# Mutating a minibinder against a bacterial GNAT-family acetyltransferase

The target is a bacterial acetyltransferase of the GNAT family. Its binding site combines helices, β-strands and nearby loops, and presents aromatic, aliphatic and charged side chains.

Target sequence: MALEFRAVTENDIEELARVAHEIWHGYWPPIIGQEQTDYMVNTLQSVPALKKAILEDGYQYWLLVDEDGIAGYTGCDIERMTGDEAHDKPFHHSPVVDATWKHRLFISKIYLYPRARGKHYASRVIEFYERLCQNENLPVMYLMVNRRNELGLRAYKGRGFQIMEETDADIGEGFYMIDYIMAKEVALASA

The binder has 64 residues, forming two helices and a C-terminal tail.

Starting binder: MTFEELIERNQELNAQLEAVRAAVKAQGGEPTPEQQARIDELKAQIAPVLKKIMFYAQRMPIIE

The two are predicted to dock like this:
Amino acid sequence: MALEFRAVTENDIEELARVAHEIWHGYWPPIIGQEQTDYMVNTLQSVPALKKAILEDGYQYWLLVDEDGIAGYTGCDIERMTGDEAHDKPFHHSPVVDATWKHRLFISKIYLYPRARGKHYASRVIEFYERLCQNENLPVMYLMVNRRNELGLRAYKGRGFQIMEETDADIGEGFYMIDYIMAKEVALASA
Amino acid sequence: MTFEELIERNQELNAQLEAVRAAVKAQGGEPTPEQQARIDELKAQIAPVLKKIMFYAQRMPIIE
Repeated sequence: MALEFRAVTENDIEELARVAHEIWHGYWPPIIGQEQTDYMVNTLQSVPALKKAILEDGYQYWLLVDEDGIAGYTGCDIERMTGDEAHDKPFHHSPVVDATWKHRLFISKIYLYPRARGKHYASRVIEFYERLCQNENLPVMYLMVNRRNELGLRAYKGRGFQIMEETDADIGEGFYMIDYIMAKEVALASA
Repeated sequence: MTFEELIERNQELNAQLEAVRAAVKAQGGEPTPEQQARIDELKAQIAPVLKKIMFYAQRMPIIE
């Protein structure tokens, strides 16, 4: 099955937002209802949010395209520490990665339309990121997954990711979000 | 509180809010002061629950 990764540029952001809107609205309304789904998507994956991520914060997004059209999308951020504390402020989502690797790829999102699920496209995304890491001389890629997401944990372990640490985010009123940081080392072809 | 417990709590609160909204619609007009106070209370309870749900949602791939 041919799967193409199409880079999202500024002119593609409205298309990306529409794709995100469709995928999230195909998943969340049975769980939290239409009104809250609208609020969540407009907060996290709107045109303004994606513009900030891509044009200001340096995130890179790709549309996944197969023979039947757009299958989903993925997003990442290349993080390079320079050794200057004023410039290289610790990323709040991975202090262990900050301490271990100066150059790394953060995988932020992998989202598929229902028709595209069960076709090993997540594995193809991981392979794509391995190639990106090799091209960019990044020895590691990493992500966060909620520790109760058993399917996600199993999927990433099966693709060579290992748990590096737990992170806790205090989100108020004594409630903590607990995620695993999972990382996969990438063999660089510079030898 | 687990993600499943957050979802369940959110659904309970929204059901209560929708019940008040339905009563307001059926009477035709503005909510009474008691209805408005209940709406405000429910919204105040929903907001932090939804915020927590959104933190989880950002980390959940949709790859099934």

All structures and effects on binding here are computed, not measured. Each step mutates the binder and is compared with the parent sequence, the best design up to that point.

## 1. Leu6→Phe, Gln11→Asn, Met54→Ser

These mutations are predicted to weaken binding greatly, so the parent sequence stays. In the parent, Met54 of helix 2 rests against target Tyr39, Met40, Thr43 and Leu44. In helix 1, Gln11 hydrogen-bonds to the backbone of target Ile31, while Leu6 has no lasting contact. The mutant cannot be placed reliably, but small, polar serine seems a poor fit for Met54's largely nonpolar patch.

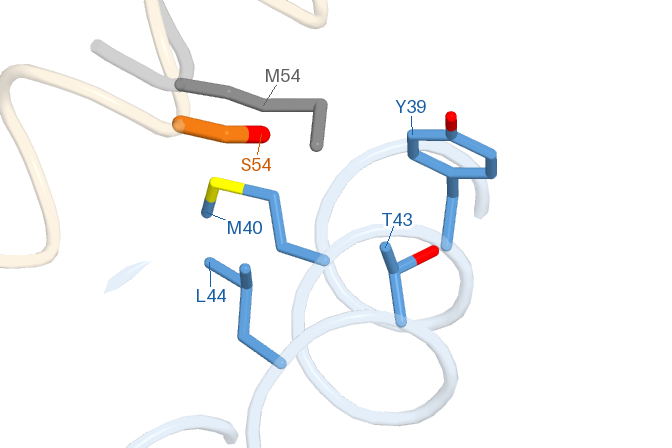
Met54→Ser beside target Tyr39, Met40, Thr43 and Leu44, with the old side chain gray, the new one orange and target residues blue. These views use one predicted model apiece and draw its polar contacts as dashes; the text goes by what most predictions agree on, which may be fewer bonds.

## 2. Phe3→Tyr, Lys52→Arg, Arg59→Glu

Binding is predicted to weaken, and the mutations are dropped. Tyr3 and Arg52 keep their predecessors' contacts, but reversing the charge at position 59 in helix 2 removes a salt bridge to target Asp179. The binder also shifts, and its tail loses contacts with target Ile23, Trp28 and Leu112.

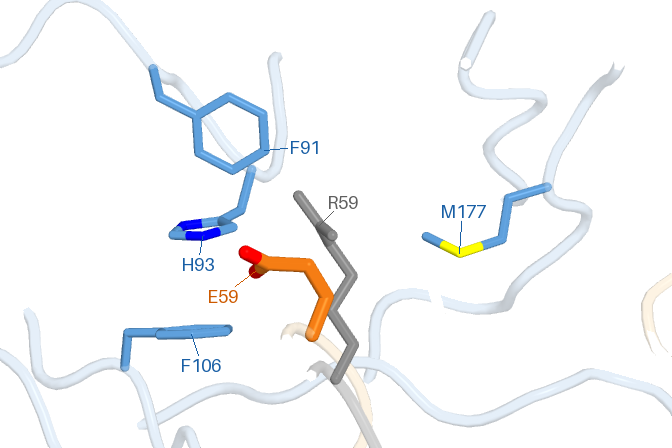
Arg59→Glu near target Phe91, His93, Phe106 and Met177, with the old binder laid onto the new pose.

## 3. Met1→Ser, Lys51→Asn

This pair is predicted to leave binding about the same and is not kept. Met1 gives up its contact with target Phe175, and Lys51 had only grazed target Ile171. Both positions appear peripheral.

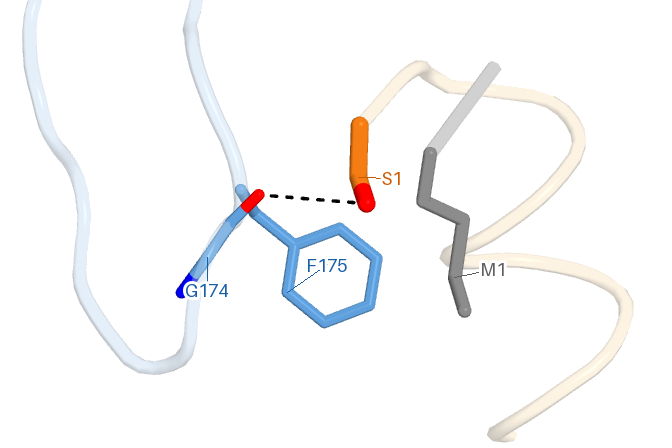
Met1→Ser near target Gly174 and Phe175.

## 4. Lys51→Ile, Met60→Phe

The pair is predicted to weaken binding and is discarded. Met60, in the tail, lies against target Trp28, whereas phenylalanine only brushes target Tyr27 and Tyr111. Ile51 finds no stable partner. A rigid ring may fit among these aromatics less readily than a flexible chain.

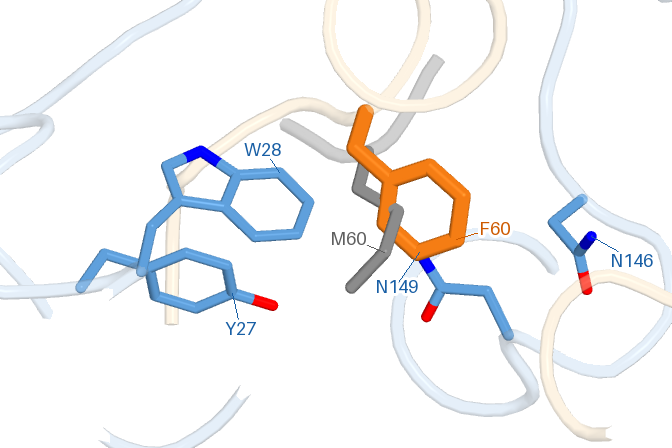
Met60→Phe with target Tyr27, Trp28, Asn146 and Asn149.

## 5. Met60→Glu, Pro61→Lys

These tail mutations are predicted to strengthen binding, and both enter the parent sequence. Pro61 made only glancing contacts, while Lys61 settles against target Ile110. Glu60 trades packing on target Trp28 for a backbone hydrogen bond to target Tyr111, although it sits near the like charge of target Asp179. Binder Lys52 also gains a salt bridge to target Glu173. Removing proline may free the tail to fit the target strand.

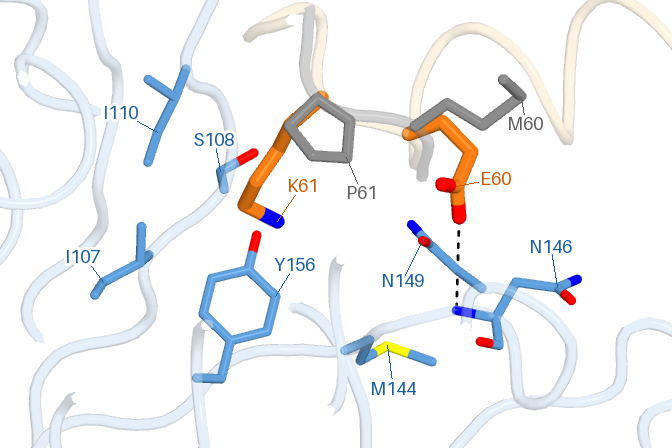
Pro61→Lys and Met60→Glu with target Ile107, Ser108, Ile110, Met144 and Tyr156.

## 6. Glu4→Ala, Ile62→Val

Binding is predicted to strengthen, and both mutations are carried forward. Glu4 had only skimmed target Arg148, and alanine makes no regular contact. Val62 keeps isoleucine's packing on target Tyr27 and Tyr111 and its backbone hydrogen bonds with target Ile110 and Leu112, while exchanging target Ile23 for Arg117. The smaller side chain may seat the tail better, as binder Ala57 and Gln58 gain hydrogen bonds to target Tyr111 and Lys109, respectively.

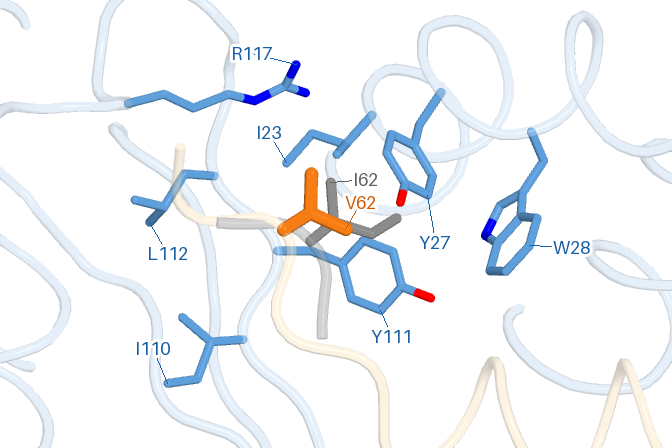
Ile62→Val with target Ile23, Tyr27, Ile110, Tyr111, Leu112 and Arg117.

## 7. Leu6→Ile, Gln58→Glu, Glu60→Met

Together these are predicted to strengthen binding, giving a new parent sequence. Glu58, in helix 2, turns a hydrogen bond with target Lys109 into a salt bridge and still touches target Leu44. The restored Met60 packs against target Tyr27 and Trp28, keeping the backbone hydrogen bond to target Ile110 that Glu60 had by now formed. Ile6 rests on target Met177, which leucine only grazed. Any of these could contribute.

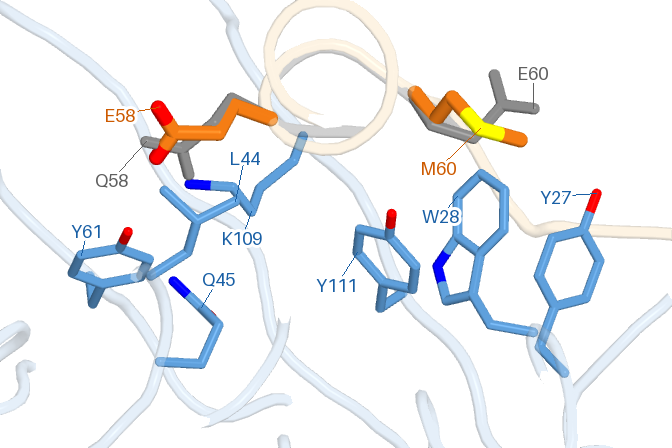
Glu60→Met and Gln58→Glu with target Tyr27, Trp28, Leu44, Lys109 and Tyr111.

## 8. Glu58→Arg, Val62→Glu

The pair is predicted to weaken binding sharply and is set aside. Arg58 replaces the salt bridge with a like charge beside target Lys109. Glu62 gains a salt bridge to target Arg117 but loses valine's packing on target Tyr27. The new ion pair evidently fails to offset the losses.

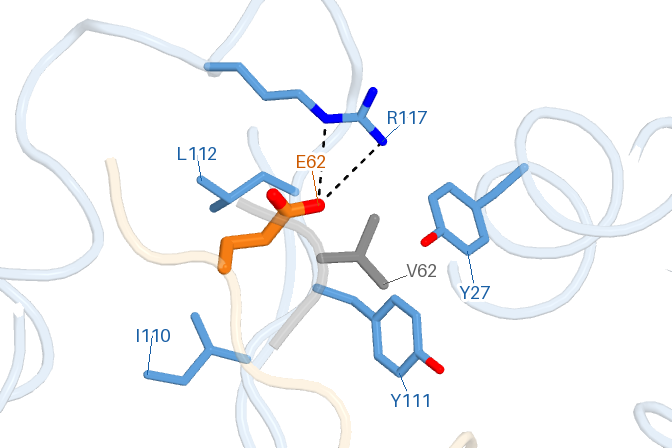
Val62→Glu with target Tyr27, Ile110, Tyr111, Leu112 and Arg117.

## 9. Leu50→Tyr, Val62→Ala, Glu64→Asn

These are predicted to weaken binding greatly, and none is kept. Alanine seems too small for position 62, losing target Tyr27 and Tyr111 and the backbone bond to target Leu112. Tyr50 adds hydrogen bonds to the backbone of target Gln36 and Met40, but binder Met54 loses target Tyr39. The previously loose terminal residue gains a backbone bond to target Tyr121.

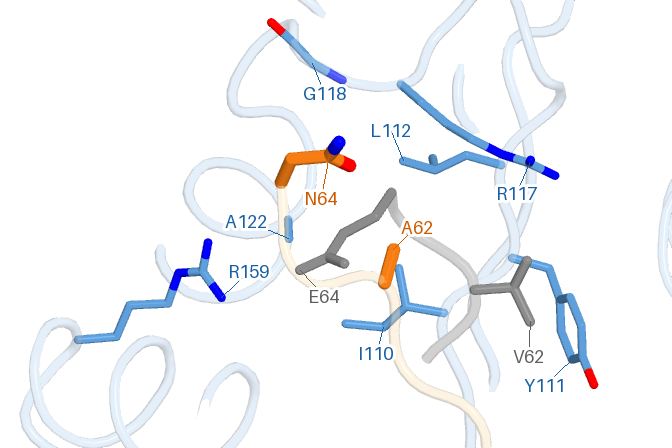
Val62→Ala and Glu64→Asn with target Ile110, Tyr111, Leu112, Arg117 and Gly118.

## 10. Phe55→Lys, Met60→Phe, Lys61→Ile

Binding is predicted to weaken markedly, so the parent sequence stands. Phe55 in helix 2 covers the nonpolar target residues Met144, Ala169, Ile171 and Met177, and charged lysine holds none of them. Phe60 again misses target Trp28. In this parent, Lys61 hydrogen-bonds to the backbone of target Ile107, Ser108 and Met144, which isoleucine's side chain cannot do.

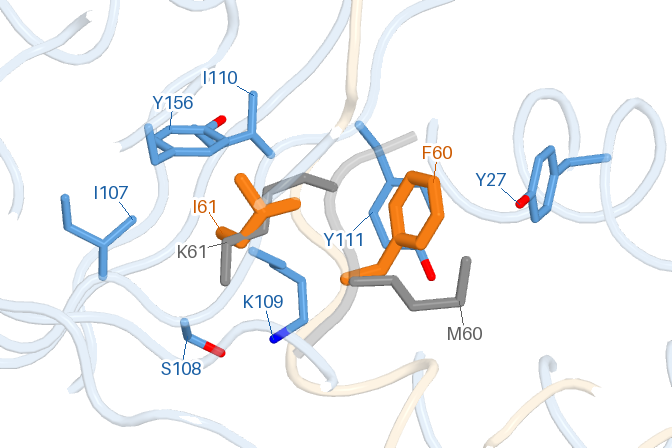
Lys61→Ile and Met60→Phe with target Tyr27, Ile107, Ser108, Ile110 and Tyr156.

## 11. Glu5→Asp, Lys61→Pro, Val62→Ile

This set is predicted to weaken binding greatly and is rejected. Position 5 has no stable contact either way, which points to the tail reversions. Pro61 forfeits lysine's hydrogen bonds, and binder Met60 loses its backbone bond to target Ile110, although Ile62 regains target Ile23.

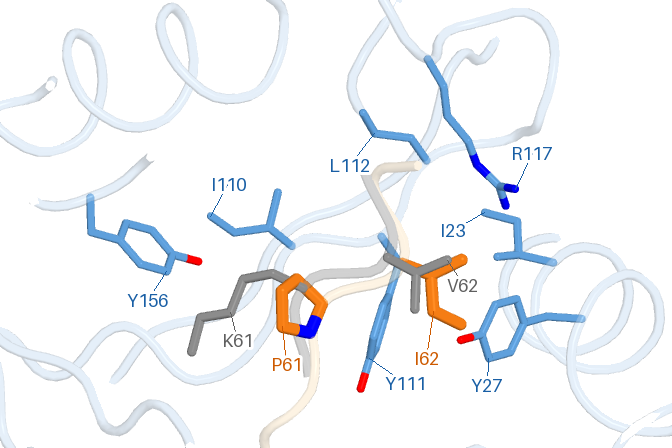
Val62→Ile and Lys61→Pro with target Ile23, Tyr27, Ile110, Tyr111 and Leu112.

## 12. Glu58→Asp, Ile63→Leu

These conservative mutations are predicted to weaken binding and are not retained. Asp58 preserves the salt bridge to target Lys109 and the contact with target Leu44. Leu63, in the tail, keeps target Ala122 but loses isoleucine's packing on target Ile110 and Leu112, so side-chain shape there is the likelier cause.

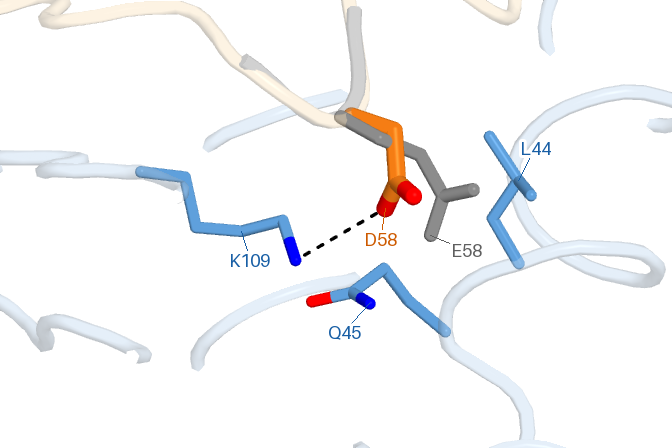
Glu58→Asp with target Leu44, Gln45 and Lys109.

## 13. Glu58→Trp, Lys61→Glu

The two are predicted to weaken binding severely, leaving the parent sequence in place. Binder Trp58 spreads onto target Tyr59 and Phe91 but cannot form the salt bridge. Glu61 hydrogen-bonds to target Tyr156 instead of the strand backbone, probably because a carboxylate cannot donate to carbonyl oxygens as lysine does.

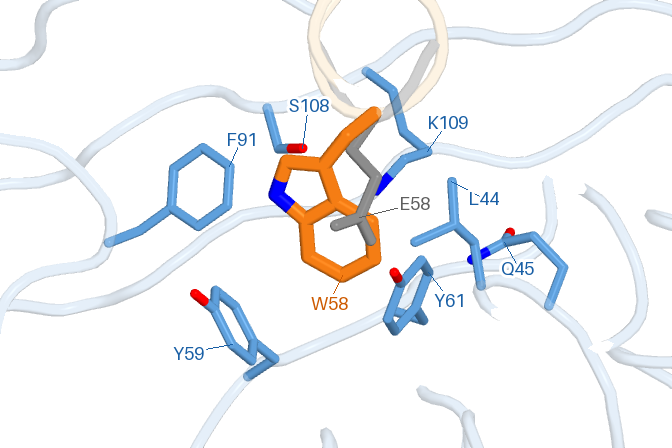
Glu58→Trp with target Leu44, Tyr59, Phe91, Ser108 and Lys109.

## 14. Lys52→Ile, Ile53→Ala

Binding is predicted to weaken greatly, and both helix 2 mutations are dropped. Ile52 still lies against target Ile171 and Phe175. Ala53, however, loses isoleucine's contacts with target Trp28 and Ile32 and only grazes target Met40, plausibly leaving a nonpolar gap.

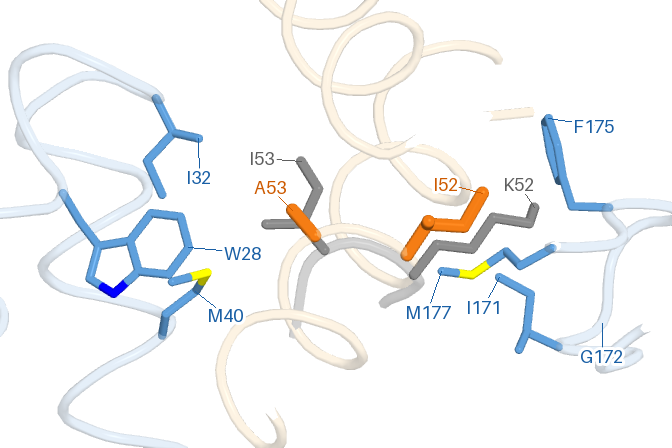
Lys52→Ile and Ile53→Ala with target Trp28, Ile32, Met40, Ile171 and Phe175.

## 15. Asn10→Phe, Phe55→Trp, Arg59→Phe

These aromatic replacements are predicted to weaken binding sharply and are discarded. Trp55 retains only a faint contact with target Met177, suggesting that it is too bulky for phenylalanine's place. Phe10 and Phe59 add packing but give up hydrogen bonds to target Gln36 and His92, respectively.

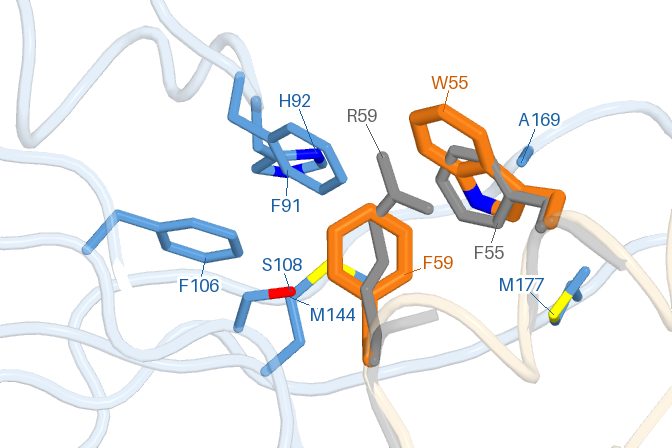
Arg59→Phe and Phe55→Trp with target Phe91, His92, Phe106, Met144 and Met177.

## 16. Arg21→Trp, Met54→Gln

The pair is predicted to weaken binding greatly, and the parent sequence holds. Trp21 removes helix 1's salt bridge to target Glu35 and finds no other partner. Gln54 keeps target Met40 and Leu44 but loses Tyr39 and Thr43. Like serine, it may be too polar for this patch.

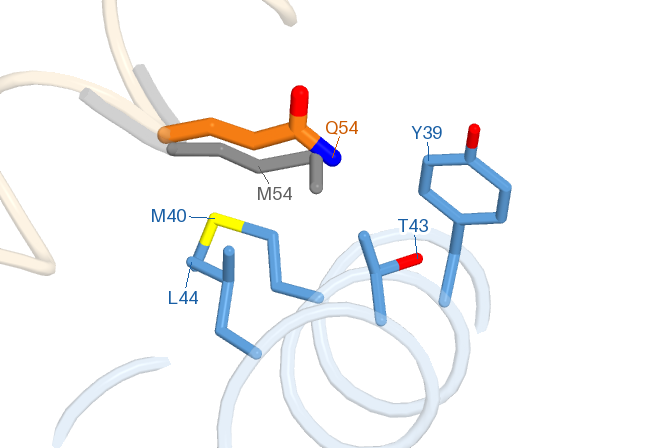
Met54→Gln with target Tyr39, Met40, Thr43 and Leu44.

## 17. Glu58→Gly, Val62→Ile

These mutations are predicted to weaken binding markedly and are not adopted. Gly58 makes a backbone hydrogen bond to target Lys109 but loses the salt bridge and the contact with target Leu44. Glycine may also loosen the helix. Ile62 has the same partners as valine, so its contacts do not explain the decline.

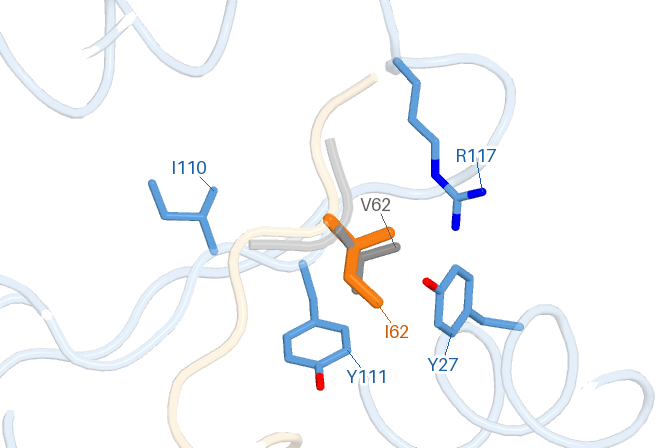
Val62→Ile with target Tyr27, Ile110, Tyr111 and Arg117.

## The resulting design

The best design is that of step 7, which differs from the start by Glu4→Ala, Leu6→Ile, Gln58→Glu, Pro61→Lys and Ile62→Val. It is predicted to bind much more strongly than the start, with a confidently modelled interface.

Final binder: MTFAEIIERNQELNAQLEAVRAAVKAQGGEPTPEQQARIDELKAQIAPVLKKIMFYAERMKVIE

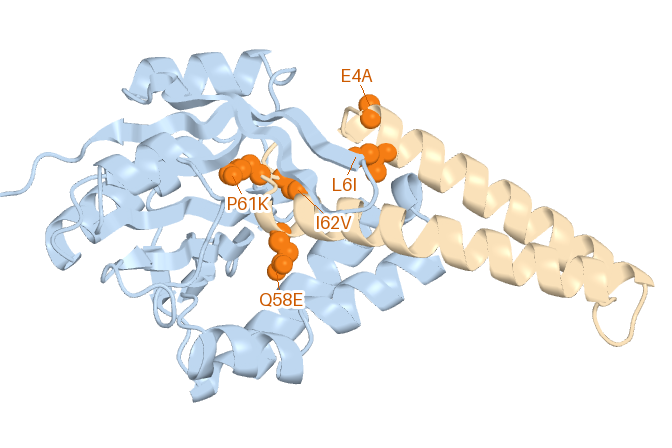
The final complex, with the target pale blue, the binder pale orange and side chains that differ from the start as orange spheres.

## What the target wants from a binder

Because mutations come in groups, each position's preference is an inference. In helix 2, the predictions favor well-fitted nonpolar side chains: Ile53 against target Trp28 and Ile32, Met54 against target Tyr39 and Leu44, and Phe55 against target Met144 and Met177. They also favor an acid at position 58 facing target Lys109, and arginine at 59. Helix 1 appears to contribute polar anchors, Asn10 to target Gln36 and Arg21 to target Glu35.

The favored tail pairs its backbone with target Ile110 and Leu112. It has flexible Met60 beside the target's aromatics, Lys61 donating hydrogen bonds to the target backbone, and β-branched Val62 and Ile63 for packing.

The predictions argue against shrinking position 53, polar residues at 54, charge or extra bulk at 55, and losing the acid at 58. They likewise disfavor phenylalanine at 60, replacing Lys61, and alanine or glutamate at 62.